Changing a minibinder against a YchJ-like domain

The target is the YchJ-like middle NTF2-like domain-containing protein from Colwelliaceae.

Target sequence: MLCPCGSEQAYTECCQPFVMASKPVNSPEQLMRSRYSAYASKQAEYIYLTYAKSSQVEQSVEDIAQWAAQTTWLKLIIHYASDHQKNLARNENAQVEFSAFYQHNGQIWQMREISNFVMEDGKWRYLDGDVSDSKLCNKPKRNELCFCGSNKKFKQCCAKNF

Starting binder: MLEELKEKFKEVIKELRDVEIGDNVRQRFKSVDPGRLVLVILKNGKIVKKVRFYLSEILKSEEDIKKFFKELEEFKKEGEEILK

The predicted pose of the binder on its target:
């Protein structure tokens, strides 16, 4: 099974060790991919435990699980990831900008976010994000171009993840 | 009209990102998961009020965006009562 995060690697060789076996991530981008994969695989506790502590108090495993249960995750696109080693050296948050495509209540949605990450207790943690865009997407016919912008036919792209 | 309301929505979530509304009282409105936002009031670092929103429920129609703005105004009024 290919990893939900879109790395083109098998899930068992990509996000699963982080999500299921507590392997520490090596970068904010890797954390972002693993949290997305955890949403796709309904692993709400992993999502909860990987929040920065200041953000974690605002969350509950139940709320995360409810959102994950209502959604089907179709595509993740990473647009930008900051140089996290330089960010650490300068005592700055690291950033990852991504788009996610998901189905909720029968409709396909796109959202784009710039996410902030911090190092706590030797581990990268997700702090929060700023949504820069969100929109409803039309569902294409199987031979039409996918909604995700890949320039592939829908049947050979996001249709596989429904 | 829908597109104008969507632009107003984007402006509002930027304005409410992290705002001090009293001594040791903060209001935060931010994305916490893909498609999920949380609006909280913190007093002395502890949550005293929280509401969650889903982008796909807010942005699906003009009616839903207007409902969001009404809920936001109610949340602000409740925040003012906490400060009294």

Every structure here is modelled, and every verdict on binding is a prediction drawn from the modelled interface, not a measurement.

Q: What happens when the binder takes Arg36→Leu in strand 3 and Ser56→Thr in a loop?

A: The variant is a much poorer predicted binder than the starting design. Arg36 had hydrogen-bonded to target Gln59 and rested against Trp67, while Ser56 had hydrogen-bonded to target His104 and touched Trp109. Leucine cannot make arginine's bond, and threonine's extra methyl may crowd its site, but the variant cannot be placed reliably on the target, so the cause is uncertain.

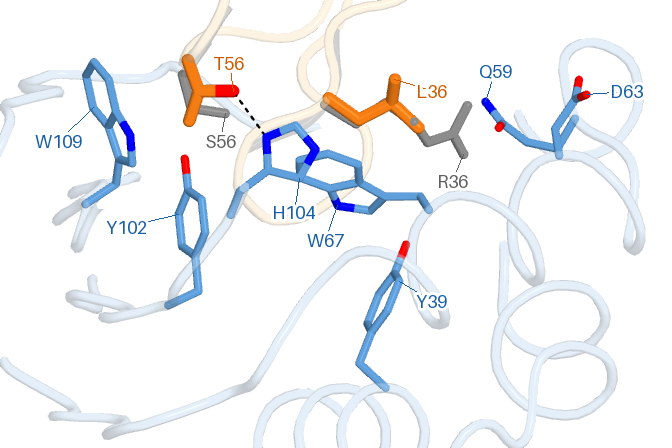
Ser56→Thr and Arg36→Leu near target Gln59, Trp67, His104 and Trp109, with old side chains gray, new ones orange and target residues blue. The close-ups each come from a single predicted structure, whose polar contacts are dashed; a bond that most other predictions lack is treated as absent in the text.

Q: How does the starting design respond to Lys10→Arg in helix 1 and Gly35→Tyr in a loop?

A: It becomes a far poorer predicted binder. Arg10 keeps the salt bridge to target Asp133. Tyr35 reaches target Tyr39, Trp67, Trp73 and Tyr102, where glycine made little contact, but binder Lys30 loses its salt bridges to target Glu58 and Asp128. The bulky ring may shift the binder, though neither change is tested alone.

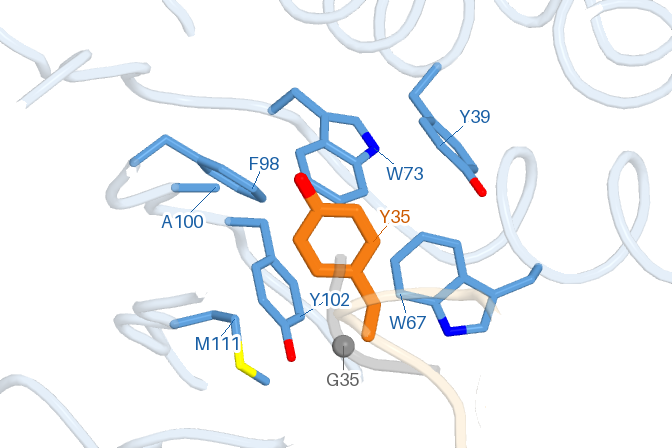
Gly35→Tyr among target Tyr39, Trp67, Trp73 and Tyr102.

Q: What about Pro34→Leu, in the loop after strand 2?

A: This gives a better predicted binder, and Leu34 is carried forward. Proline sat against target Tyr39, Trp73 and Phe98. Leucine keeps those contacts and the backbone hydrogen bond to Trp67, and also reaches target Met32, Tyr36 and Met111. Its longer nonpolar side chain probably fills this pocket of aromatics and methionines more completely.

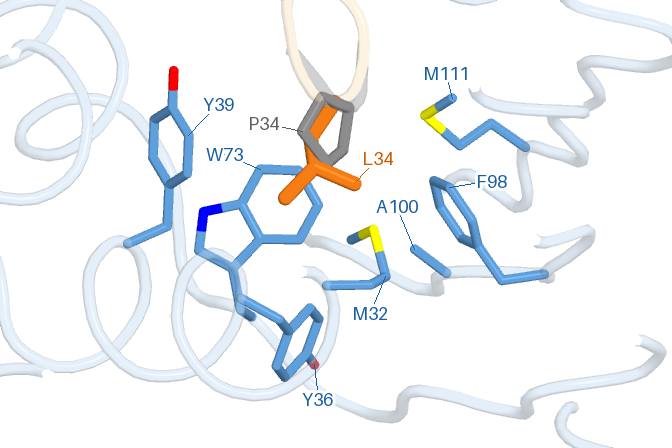
Pro34→Leu with target Met32, Tyr36, Tyr39, Trp73, Phe98 and Met111.

Q: What comes of combining Val32→Ala in strand 2, Lys50→Leu in strand 4 and Glu57→Ala in a loop?

A: The result is a much poorer predicted binder than the best design so far. Val32 had leaned on target Gln59, and Glu57 on target His104. Lys50 had hydrogen-bonded to the backbone of target Glu58 and paired with Asp63, which leucine's side chain cannot do. The model finds no dependable placement, leaving the responsible change unclear.

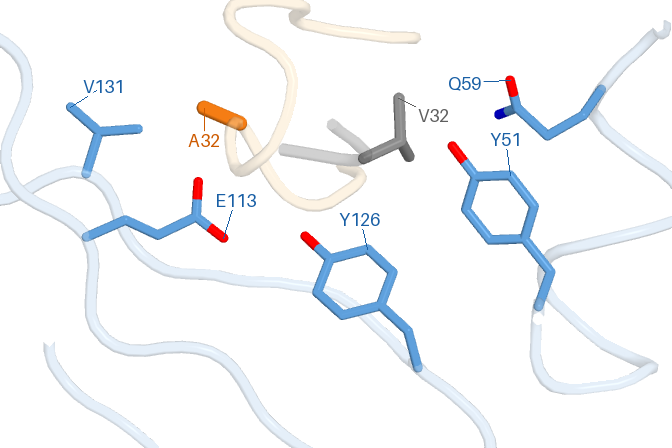
Val32→Ala near target Tyr51 and Gln59, with the variant superimposed on the earlier design's pose.

Q: How does Val40→Leu in strand 3 fare?

A: It makes a poorer predicted binder, so valine stays. Both side chains lie against target Glu58, while binder Arg17 loses a hydrogen bond to the backbone of target Gly129. Leucine generally suits strands less well than valine, but the contacts offer no clear explanation.

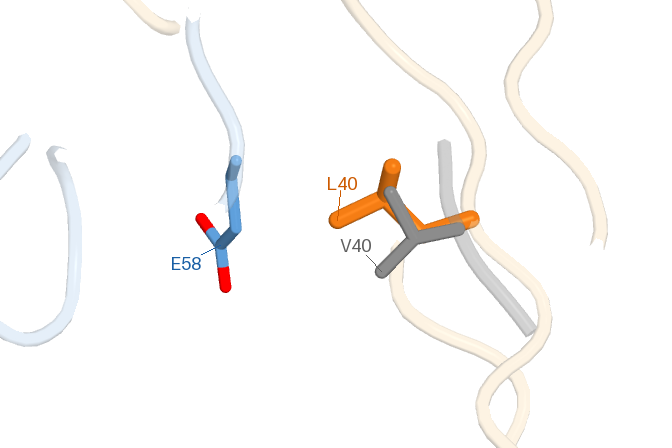
Val40→Leu beside target Glu58.

Q: What follows from Arg17→Asn in a loop, Val32→Leu in strand 2 and Tyr54→Met in strand 4?

A: A far poorer predicted binder follows. Asn17 gives up arginine's salt bridges to target Asp128 and Asp130. Met54 still touches target Trp67 but lacks tyrosine's hydrogen bond to Gln70. Leu32 adds contact with target Tyr51 and Glu58, yet the lost polar interactions plausibly outweigh it.

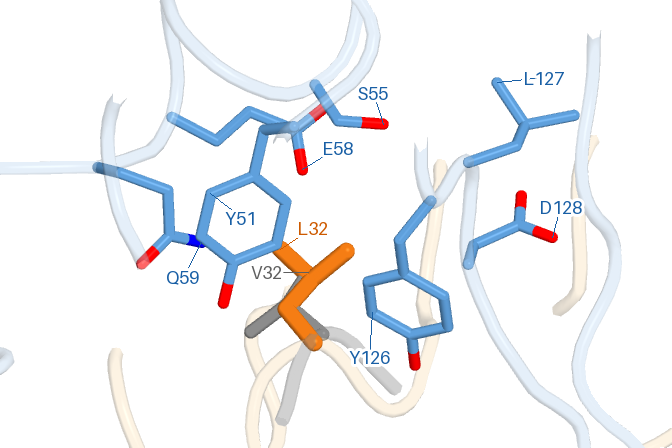
Val32→Leu near target Tyr51, Glu58 and Gln59.

Q: And Lys30→Arg with Val32→Ala, both in strand 2?

A: Together they make a better predicted binder, and both are kept. Lys30 already engaged target Ser55 and Glu58. Arginine's broad charged group also bonds to the backbone of Ser54 and forms a salt bridge with Asp128. Ala32 loses contact with target Gln59 but retains the backbone hydrogen bond to Tyr51. Arginine looks the likelier source of the gain, although the pair is not separated. Binder Asp33 now sits near the like-charged target Glu113.

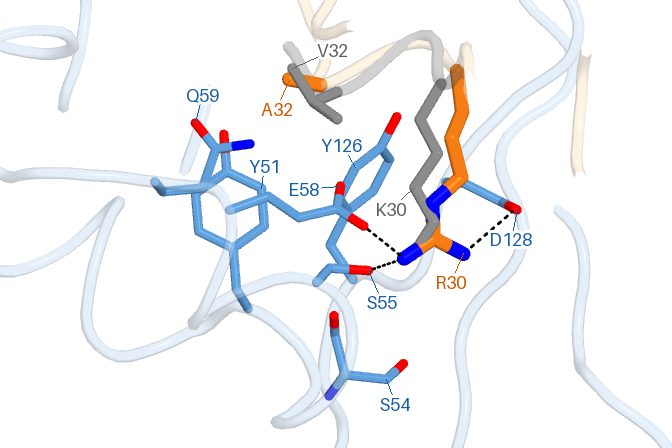
Lys30→Arg and Val32→Ala with target Tyr51, Ser54, Ser55, Glu58 and Asp128.

Q: What does the loop change Ser56→Pro do?

A: The variant is a much poorer predicted binder. Proline keeps serine's contacts with target Tyr102, His104 and Trp109 and adds Trp67, but the hydrogen bond to His104 disappears. Losing that bond or constraining the loop could be the cost. Since the threonine variant also fared badly, this site may favor serine's small size as well as its hydroxyl.

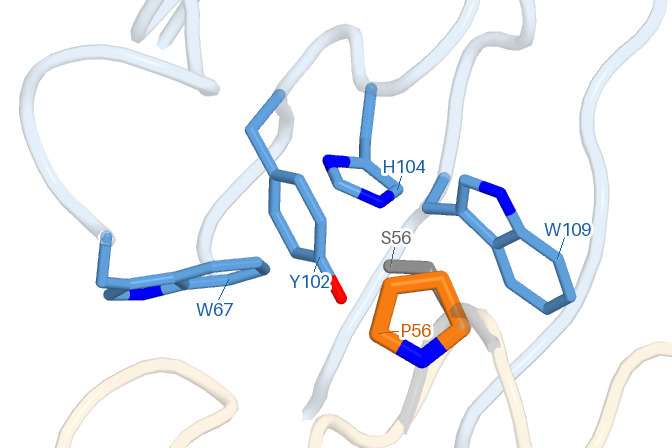
Ser56→Pro among target Trp67, Tyr102, His104 and Trp109.

Q: How does the loop change Gly35→Ala compare?

A: It is neither a better nor a poorer predicted binder, and glycine stays. Glycine only grazes target Trp67, Tyr102 and Met111, whereas alanine's methyl settles against Tyr102. There seems to be room for a small side chain, with no evident reward.

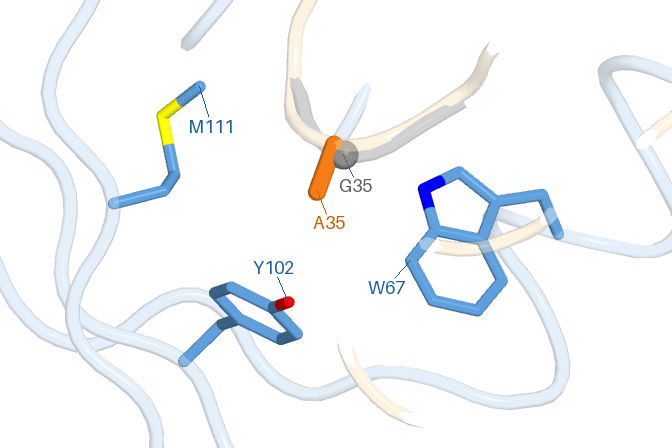
Gly35→Ala near target Trp67, Tyr102 and Met111.

Q: What is the effect of Arg30→Tyr and Asp33→Ala in strand 2, with Lys50→Arg in strand 4?

A: They yield a far poorer predicted binder. Tyr30 only brushes target Glu58, abandoning arginine's bonds to Ser54, Ser55, Glu58 and Asp128. Ala33 escapes the repulsion from target Glu113 but loses the salt bridge to Arg35. Arg50, though still positive, no longer pairs with target Asp63. The missing charge pairs are a likely cause, with no single change isolated.

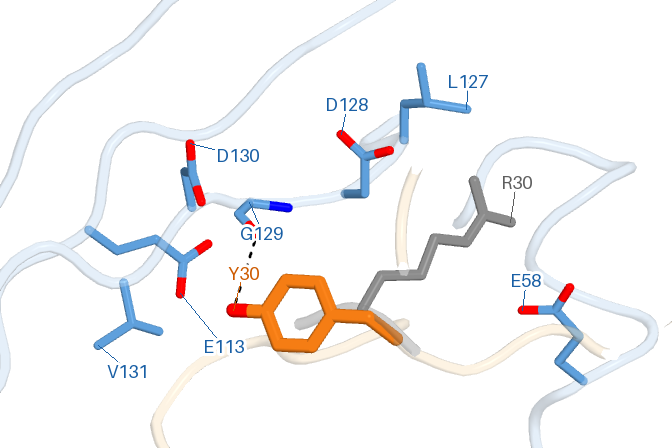
Arg30→Tyr near target Glu58 and Asp128.

Q: What happens with Arg36→Met in strand 3 and Lys50→Gln in strand 4?

A: This variant is a much poorer predicted binder. Met36 preserves contact with target Ile64 and Trp67 but not arginine's hydrogen bonds to Tyr51 and Gln59. Gln50 still bonds to the backbone of target Glu58, without the salt bridge to Asp63. Similar length apparently cannot replace the charged tips, at least when both are removed.

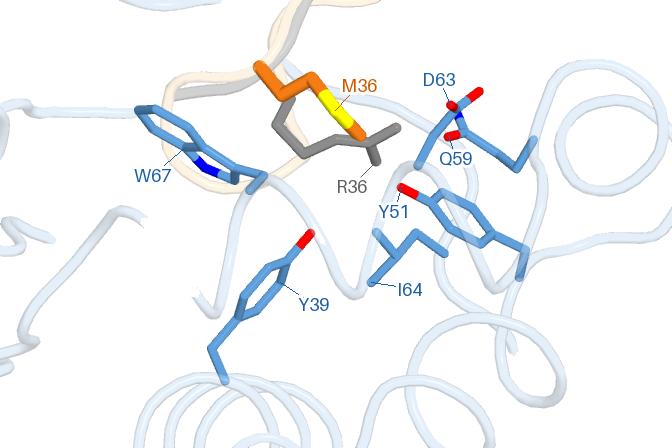
Arg36→Met with target Tyr51, Gln59, Ile64 and Trp67.

Q: How about Lys10→Leu in helix 1, Asp23→Gly in a loop and Asp33→Gly in strand 2?

A: The variant is a better predicted binder, and all three changes carry forward. Position 10 trades a hydrogen bond to the backbone of target Ser132 for nonpolar contact with Val131, while binder Lys6 gains a salt bridge to target Asp133. Gly33 gives up the salt bridge to target Arg35, but relieves the repulsion from Glu113 and keeps its backbone bond to Tyr126. Position 23 has no lasting target contact before or after. The new packing and the charge relief may both help.

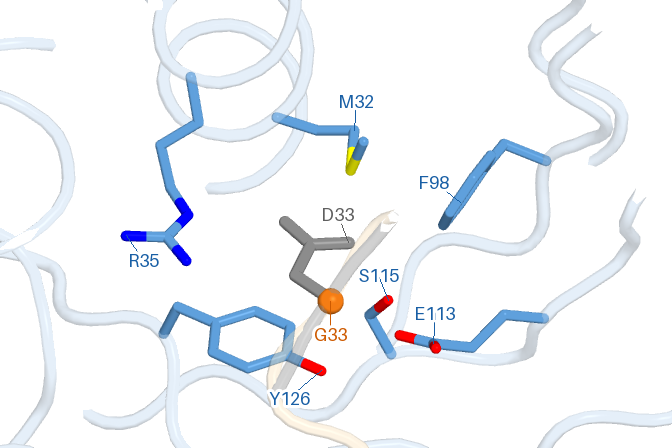
Asp33→Gly near target Arg35, Glu113 and Tyr126.

Q: What do Ile13→Met in helix 1 and Glu57→Asp in a loop bring?

A: They give about as good a predicted binder as before, and neither is kept. Met13 makes fuller contact with target Val131 than isoleucine did. The shorter Asp57 hardly reaches target His104 and Asn105, which glutamate touched and hydrogen-bonded to, respectively. These effects may cancel, or both may be minor.

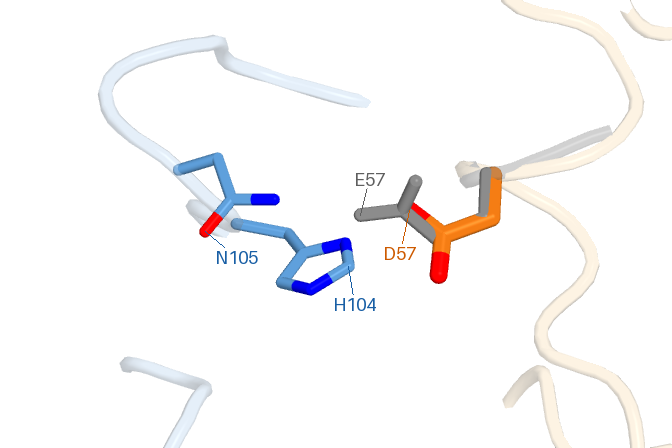
Glu57→Asp beside target His104 and Asn105.

Q: How does Arg36→Leu in strand 3 fare alongside the loop change Leu59→Gly?

A: The pair makes a poorer predicted binder. Leu36 still meets target Trp67 but loses arginine's contact with Ile64 and its hydrogen bonds to Tyr51 and Gln59. Gly59 gives up most of leucine's contact with target Trp109. Either loss could matter.

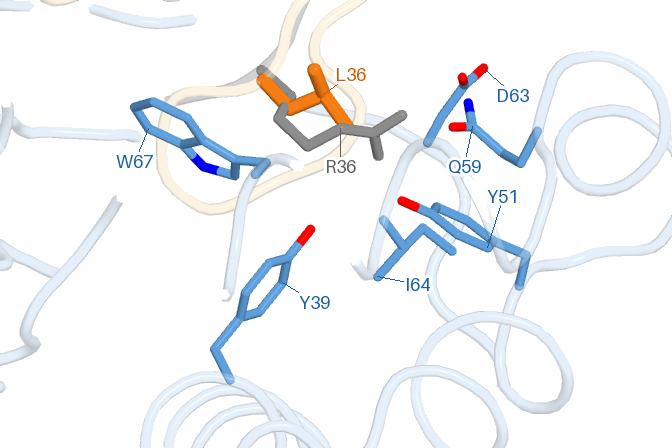
Arg36→Leu with target Tyr51, Gln59, Ile64 and Trp67.

Q: What results from Glu4→Ala in helix 1, Gln27→Met in strand 2 and Gly35→Ala in a loop?

A: The variant is a comparable predicted binder, so the best design so far stands. Positions 4 and 27 make no persistent target contact in either form. Ala35 again rests against target Tyr102, while binder Tyr54 loses its hydrogen bond to target Gln70.

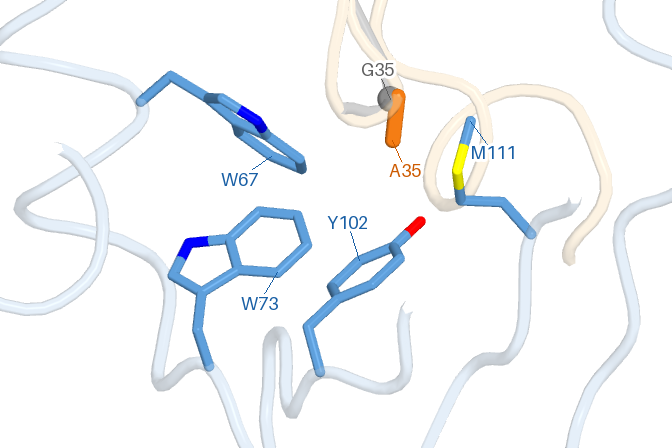
Gly35→Ala among target Trp67, Trp73, Tyr102 and Met111.

The best design overall carries Lys10→Leu, Asp23→Gly, Lys30→Arg, Val32→Ala, Asp33→Gly and Pro34→Leu. It is a far better predicted binder than the start, and its interface is modelled with confidence.

Final binder: MLEELKEKFLEVIKELRDVEIGGNVRQRFRSAGLGRLVLVILKNGKIVKKVRFYLSEILKSEEDIKKFFKELEEFKKEGEEILK

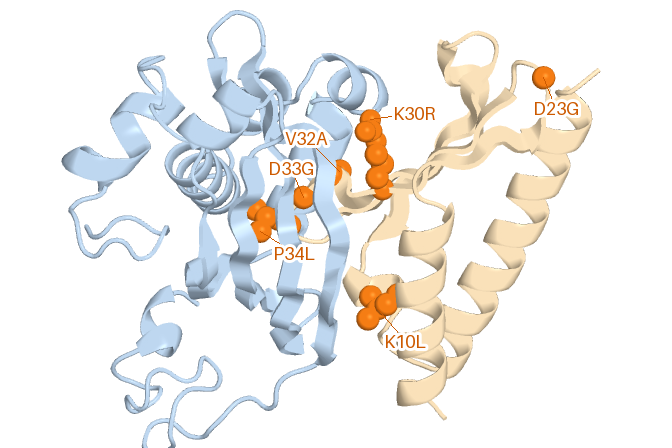
The whole final complex, with the target pale blue, the binder pale orange and side chains that differ from the start shown as orange spheres.

The predictions favor a nonpolar anchor supported by positive charges. The clearest gain is leucine at binder position 34, in the target pocket lined by Met32, Tyr36, Tyr39, Trp73 and Phe98. Small residues suit the neighboring binder positions: alanine at 32, glycine at 33, and glycine or alanine at 35.

The favored binder meets the target's acidic residues with Arg17 at Asp128 and Asp130, Arg30 at Glu58 and Asp128, and Lys50 at Asp63. It also keeps Arg36 for hydrogen bonds to target Tyr51 and Gln59. Every variant replacing Arg17, Arg36 or Lys50 is a poorer predicted binder, though always with other changes present. Binder Leu10, Tyr54 and Leu59 cover target Val131, Trp67 and Trp109, respectively, and Ser56 bonds to target His104.

Single changes argue against proline at binder position 56 and leucine at 40. Combined changes suggest avoiding a bulky ring at 35, an acid near target Glu113, and neutral replacements for the arginines and lysine above. Extra contact does not appear to help when it comes at the expense of these polar interactions.